Scientist: The target is the PC4 (transcriptional coactivator p15) C-terminal domain-containing protein from unclassified Candidatus Margulisiibacteriota.

Target sequence: MSDNQIKEIGFIEKNNKSRYVVTTTEWRNNHYFDIREYYVDDGDEWKPTKKGVRLSVEFLPELMDMLKKVEIDTKVKKE

Starting nanobody, numbered sequentially: QVQLVESGGGLVQAGDSLRLACAASGIDISIYEMGWFRQAPGKEREYIARISGSNGSTYYADSVKGRYTISRDNAKNTAYLQMNSLKPEDTANYYCAAATVYRRLTGAKNANYWGQGTQVTVSS

Folding the sequences together gives this model.
């Protein structure tokens, strides 16, 4: 197969005009993970921006392990 | 295959409350934008509320702000619309809708999936 196959994994609403979208893409036997900021256009369609990261899914287990170590600093509001 | 099934409609009197439910299958509503629209006879479908993103951000049309509350229960794969202080003008067929991450669910043409609708009739 030579076509892209995109799978929508989910999204995080940043605000009414901006969101982070997580997708995976399969292309020519490669499988990519993408997390990217999207903005809404005049036609109420969300479009990707240059702000994002794309990596091969083979690196996801290692990335997820590192993300688990990112702790309390992202949740804490009270001091 | 995707199904959205609304329930909870009926005949009520002005001032009453109703809670609508939209049970989804074939999609995970936690990764979709879910919304409610309504259509009175002779009118176009009107956007009334949506719930968006993993954090559940909510938005409302001015016509229902303060009276309606959208919510969801991801474990039950179900979205809800709590309607309070109902008026005869709220009489309509109420539709659940879902949109992918690529569409903002503020207009009927932006929905990827629709339910069959549930009738709400508010008598004076």
């Amino acid at each position: 197969m030579s076509d892209n196959q995109i799978k929508e994994i989910g999204f995080i609403e940043k605000n009414n005009k901006s969101r982070y979208v997580v997708t995976t893409t399969e292309w020519r036997n490669n499988h990519y993970f993408d997390i990217r900021e999207y903005y809404v256009d005049d036609g109420d369609e969300w479009k990707p921006t240059k702000k994002g990261v794309r990596l091969s899914v083979e690196f996801l287990p290692e990335l997820m392990d590192m993300l688990k170590k990112v702790e309390i600093d992202t949740k804490v509001k009270k001091e | 295959q995707v199904q959205l099934v609304e329930s909870g409609g009926g005949l009520v009197q002005a001032g009453d409350s109703l809670r609508l439910a939209c049970a989804a299958s074939g999609i995970d509503i936690s990764i979709y934008e879910m919304g409610w629209f309504r259509q009175a006879p002779g009118k176009e479908r009107e956007y009334i509320a949506r719930i968006s993103g993993s954090n559940g951000s909510t938005y409302y049309a001015d016509s229902v702000k303060g009276r309606y509350t959208i919510s969801r229960d991801n474990a039950k794969n179900t979205a809800y619309l709590q309607m309070n202080s109902l008026k005869p003008e709220d009489t309509a067929n109420y539709y659940c809708a879902a949109a992918t991450v690529y569409r903002r669910l503020t207009g009927a043409k932006n929905a990827n999936y629709w339910g069959q609708g549930t009738q709400v009739t508010v008598s004076s």

Colleague: All structures and binding effects here are computed, and would need experiments to confirm them.

Scientist: The first design changes the nanobody's Ile31 to Tyr and Val101 to Asp. What do those residues touch?

Colleague: Ile31, in CDR1, rests on the target's Ile9 and Gly10. Val101, in CDR3, lies against the target's Glu8, Phe11 and Val21, and its backbone hydrogen-bonds to Arg19. Predicted binding is much weaker, with no reliable pose. Aspartate probably suits this partly greasy, partly acidic patch poorly, though tyrosine's bulk could also matter.

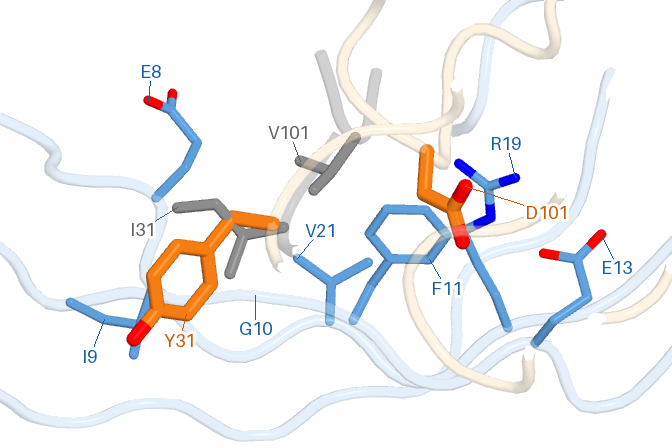
Val101 to Asp and Ile31 to Tyr, overlaid on the earlier pose near the target's Glu8, Ile9 and Phe11, with old side chains gray, new ones orange and target residues blue. Throughout, dashed lines are the polar contacts of just the one model drawn; a bond that most other predictions lack is treated as absent in the text.

Scientist: What about Tyr59 to Thr, in CDR2?

Colleague: Tyr59 hydrogen-bonds to the target's Glu13 and leans on Asn16. This edit alone brings a large predicted loss, and the placement becomes uncertain. Threonine keeps a hydroxyl but is probably too short to reach those partners.

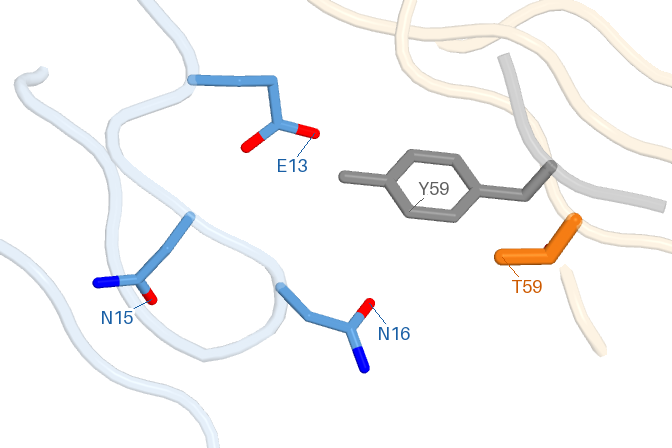
Tyr59 to Thr beside the target's Glu13, Asn15 and Asn16.

Scientist: And Arg50 to Lys with Arg104 to Thr?

Colleague: Both arginines hydrogen-bond to the target's Asn16. Arg104, in CDR3, also lies across the target's Val40, Asp44 and Trp46, holding Asp44 through a salt bridge and a backbone hydrogen bond. The design ranks lower and lacks a dependable pose. Threonine seems unlikely to span so many partners, but the lysine may contribute too.

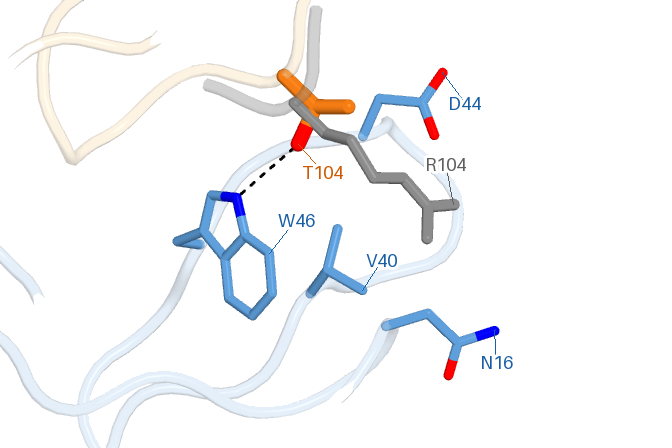
Arg104 to Thr near the target's Asn16, Val40, Asp44 and Trp46.

Scientist: Suppose we take Arg104 to Tyr, along with Arg103 to Lys?

Colleague: Arg103 only grazes the target's Arg19, Asp44 and Trp46, unlike its heavily engaged neighbor. The pair is far inferior by the score, with no trustworthy complex. Tyrosine offers size without the positive charge for Asp44, a plausible cause that this double edit cannot isolate.

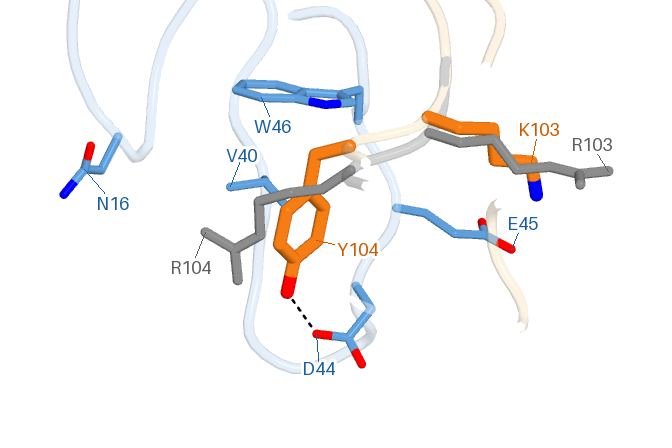
Arg104 to Tyr and Arg103 to Lys around the target's Asn16, Asp44 and Trp46.

Scientist: How does Tyr102 to Asn fare?

Colleague: Tyr102 hydrogen-bonds to the target's Glu8, packs against Glu8 and Tyr38, and pairs backbones with Trp46. Predicted binding is sharply reduced, and no clear pose emerges. Asparagine can still donate hydrogen bonds, so the ring's reach and packing surface are probably what it lacks.

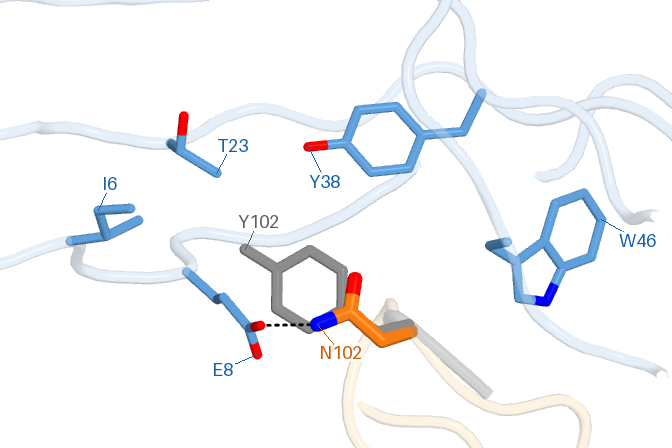
Tyr102 to Asn near the target's Glu8, Tyr38 and Trp46.

Scientist: Next is Glu33 to Phe with Gly53 to Asp.

Colleague: Glu33 forms a salt bridge with the target's Arg19 but sits near the like-charged Glu13. Gly53, in CDR2, brushes the target's Phe11 and Glu13. This design ranks far lower, without a settled pose. Phenylalanine cannot keep the bridge, and aspartate may put fresh negative charge beside Glu13. Either could be responsible.

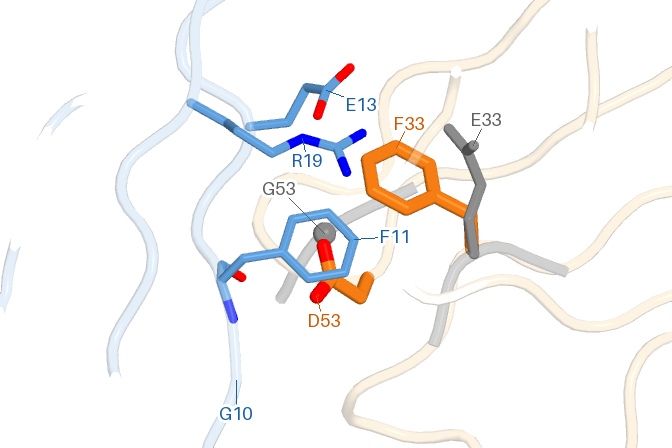
Glu33 to Phe and Gly53 to Asp, overlaid on the earlier pose by the target's Phe11, Glu13 and Arg19.

Scientist: What happens with Asn110 to Lys?

Colleague: Asn110, in CDR3, makes only glancing contact with the target's Gly43 and Asp44. Predicted binding is stronger, and this becomes the baseline. Lys110 hydrogen-bonds to the Gly43 backbone, packs against Asp44 and forms a salt bridge with Glu45. A long, positive side chain appears well suited to this acidic stretch. Elsewhere, Tyr59 adds a hydrogen bond to the target's Asn16 backbone.

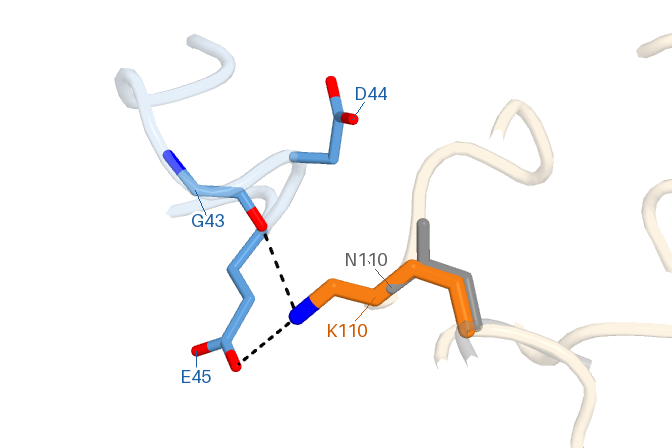
Asn110 to Lys beside the target's Gly43, Asp44 and Glu45.

Scientist: With Lys110 in place, what about Asp28 to Thr and Glu33 to Ala?

Colleague: Asp28, in CDR1, has no consistent target contact, while Glu33 pairs with the target's Arg19. The result is a large predicted loss with no reliable placement. Both small and bulky replacements for Glu33 now accompany losses, suggesting that its salt bridge matters, although neither is tested alone.

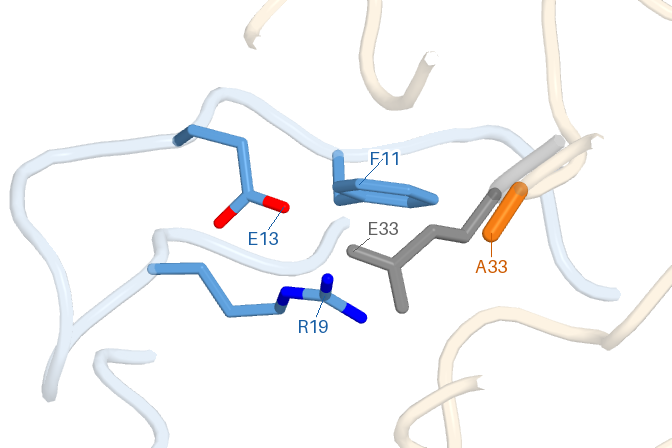
Glu33 to Ala near the target's Glu13 and Arg19.

Scientist: And Ser52 to Gln with Gly53 to Asn?

Colleague: Ser52 sits against the target's Glu13 and hydrogen-bonds to both Glu13 and Arg19, while Gly53 makes little contact. Predicted binding is much weaker, and the pose is unresolved. Both edits add bulk, so this part of CDR2 may simply be short of room.

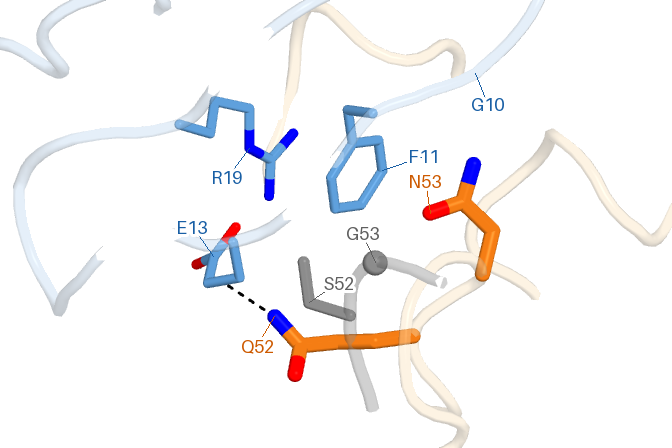
Ser52 to Gln and Gly53 to Asn by the target's Phe11, Glu13 and Arg19.

Scientist: What if we take Ser52 to Gly, together with Ser57 to Tyr?

Colleague: Both serines touch the target's Glu13, and Ser52 supplies those two hydrogen bonds. The design ranks higher and becomes the baseline. Gly52 only skims the target's Phe11, but Tyr57 packs against Phe11 and Glu13 and hydrogen-bonds to Arg19. The ring may compensate for the missing serine, even as Ile31 loses its packing on Gly10 and Tyr59 its bond to Glu13.

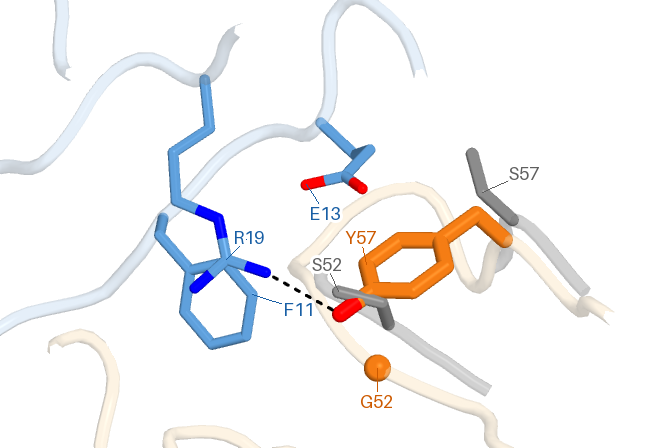
Ser57 to Tyr and Ser52 to Gly beside the target's Phe11, Glu13 and Arg19.

Scientist: Then comes Ile31 to Val with Ser54 to Ala.

Colleague: Ile31 now only brushes the target strand from Glu8 to Phe11. Ser54 hydrogen-bonds to the Phe11 backbone through both its backbone and its side chain. Predicted binding is essentially unchanged, so the baseline stays. Val31 packs on the target's Ile9, Ala54 keeps the backbone pairing, and the nanobody's Asn55 meets the target's Ile12. The hydroxyl looks dispensable, unless the new packing offsets its loss.

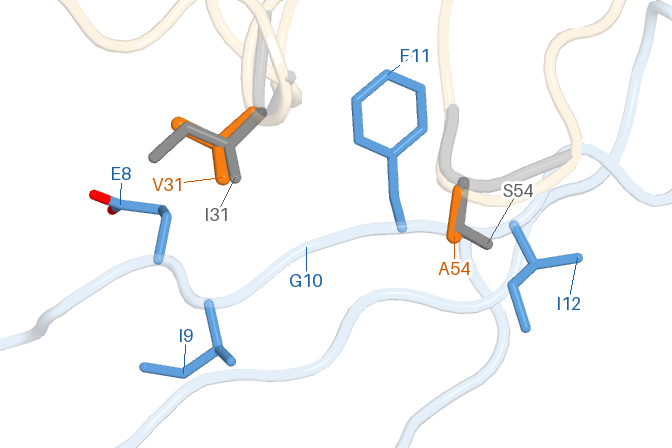
Ile31 to Val and Ser54 to Ala along the target's Glu8 to Ile12.

Scientist: What about returning Gly52 to Ser while changing Gly107 to Arg?

Colleague: Gly52 scarcely meets the target's Phe11, and Gly107, in CDR3, has no lasting contact. This is superior by the score and is carried forward. Ser52 recovers its bonds to the target's Glu13 and Arg19, while Arg107 forms a salt bridge with Asp44 and hydrogen-bonds to the Gly43 backbone. Tyr57 gives up Phe11 and Arg19, but Ile31 regains Gly10, and Tyr59 bonds to Glu13 and the Asn15 backbone. Either edit could explain the gain.

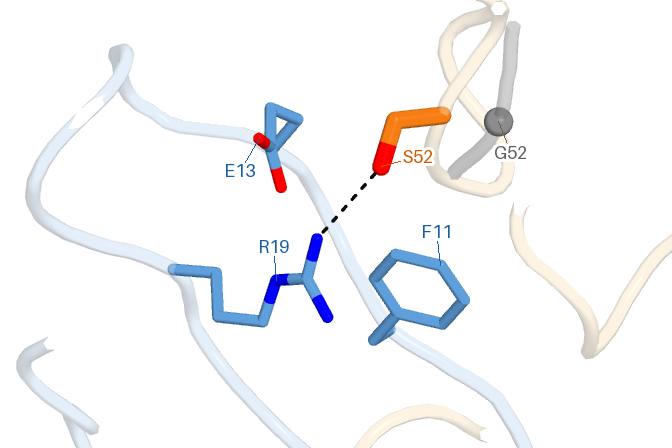
Gly52 to Ser near the target's Phe11, Glu13 and Arg19.

Scientist: How about Arg104 to Phe with Lys110 to His?

Colleague: Arg104 forms a salt bridge with the target's Asp44, and Lys110 another with Glu45. Predicted binding is greatly reduced, with no credible pose. Phenylalanine is uncharged and histidine mostly so, which probably leaves that acidic stretch poorly matched.

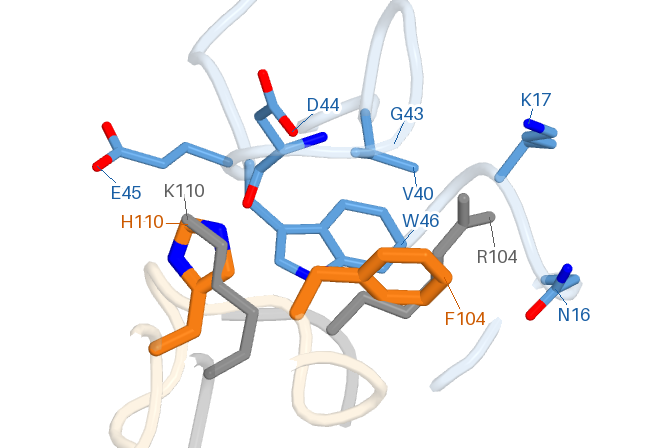
Arg104 to Phe and Lys110 to His around the target's Asp44, Glu45 and Trp46.

Scientist: And Arg103 to Lys with Arg107 to Tyr?

Colleague: Arg103 contacts the target lightly, while Arg107 holds its Gly43 and Asp44. The design ranks far lower. Lys103 gains a salt bridge with the target's Glu45, but Tyr107 merely packs against Asp44. Lost polar contacts may contribute, though Lys103 appears in an earlier loss as well.

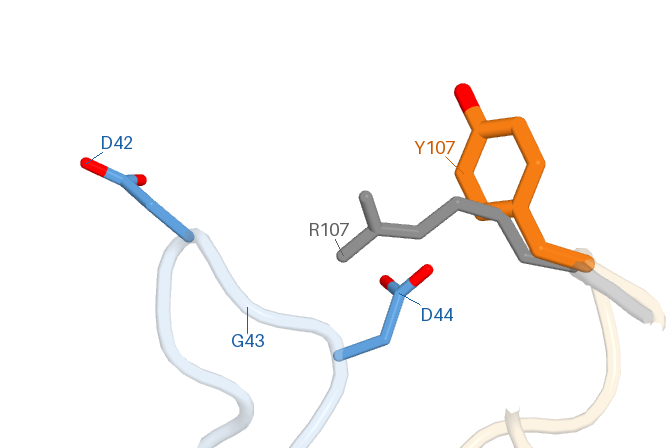
Arg107 to Tyr beside the target's Asp42, Gly43 and Asp44.

Scientist: What if Arg107 to Tyr is paired with Lys110 to His instead?

Colleague: Both baseline residues hydrogen-bond to the target's Gly43 backbone, and each has a salt bridge. It is a large predicted loss. The two rings rest against the target's Asp44 without those bonds, suggesting that packing alone serves this acidic loop poorly.

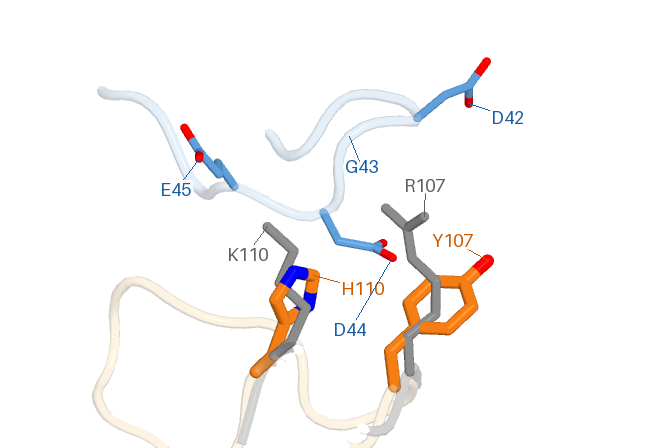
Lys110 to His and Arg107 to Tyr near the target's Gly43, Asp44 and Glu45.

Scientist: Back in CDR2, what about Ser52 to Lys and Tyr57 to Gln?

Colleague: Both currently touch the target's Glu13, with Ser52 also bonding to Arg19. The pair is far inferior by the score and has no dependable pose. Lysine might attract Glu13, but it could crowd the site and repel Arg19. Losing the tyrosine ring may also count.

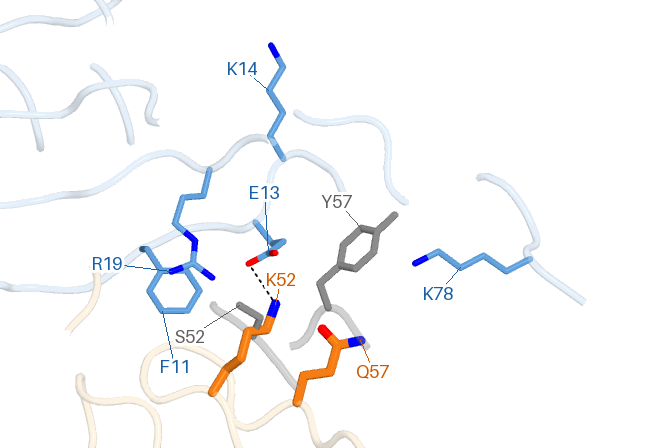
Ser52 to Lys and Tyr57 to Gln near the target's Phe11, Glu13 and Arg19.

Scientist: What does Arg107 to Gln do by itself?

Colleague: Arg107 has its salt bridge to the target's Asp44 and its bond to Gly43. Predicted binding is about the same, and the baseline keeps arginine. Gln107 packs against Asp44 and hydrogen-bonds to it. Charge therefore seems optional here, provided a flexible polar side chain can engage Asp44.

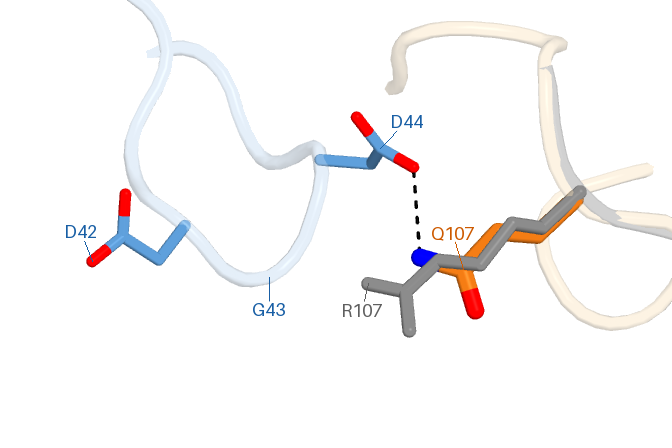
Arg107 to Gln beside the target's Asp42, Gly43 and Asp44.

Scientist: And Ile31 to Thr with Tyr57 to Gly?

Colleague: Ile31 rests on the target's Gly10, and Tyr57 on Glu13. Predicted binding is much weaker. Thr31 keeps its contact, but Gly57 has no steady partner, and Ser54, Tyr59 and Arg107 each lose a hydrogen bond. Arg50 gains a salt bridge with the target's Glu13 but nears the like-charged Arg19. The missing ring is the likelier cause, though it is not isolated.

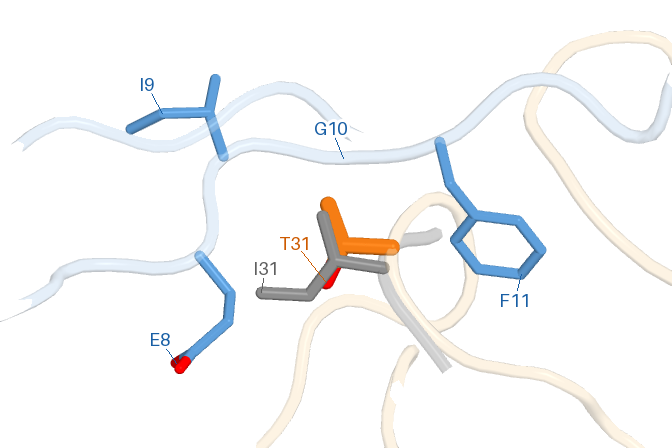
Ile31 to Thr near the target's Ile9, Gly10 and Phe11.

Scientist: Which design comes out best overall?

Colleague: The one carrying Ser57 to Tyr, Gly107 to Arg and Asn110 to Lys, with Ser52 restored. It ranks far higher than the start, and its interface is confidently predicted.

Its sequence is: QVQLVESGGGLVQAGDSLRLACAASGIDISIYEMGWFRQAPGKEREYIARISGSNGYTYYADSVKGRYTISRDNAKNTAYLQMNSLKPEDTANYYCAAATVYRRLTRAKKANYWGQGTQVTVSS

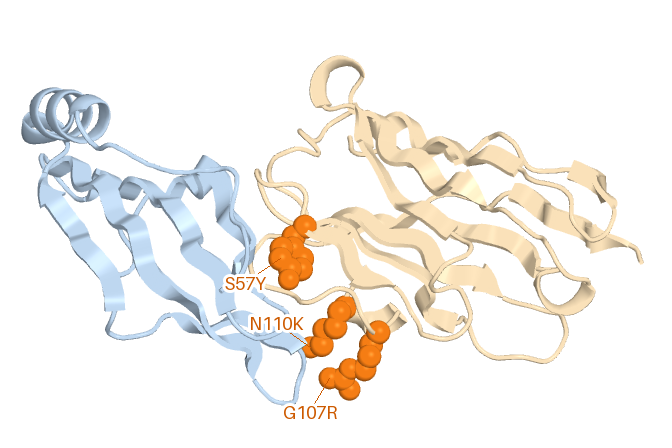
The final complex, with the target pale blue, the nanobody pale orange and side chains that differ from the start as orange spheres.

Scientist: So what does this target want from a binder?

Colleague: Around the target's Glu13, Asn16 and Arg19, the predictions favor tyrosines at nanobody positions 57 and 59, Glu33 for the salt bridge, and small residues at 52 and 53. Against the target's Glu8, Phe11, Val21 and Tyr38, they favor hydrophobic Val101 and aromatic Tyr102. The acidic stretch from the target's Gly43 to Glu45 suits long polar side chains: Arg104, Lys110, and arginine or glutamine at 107.

They argue against trimming Tyr59 or Tyr102 to small polar residues. Less certainly, because those edits come in pairs, they disfavor bulk at 52 and 53, an acid at 101, removing Glu33 or Tyr57, and rings at 104, 107 or 110.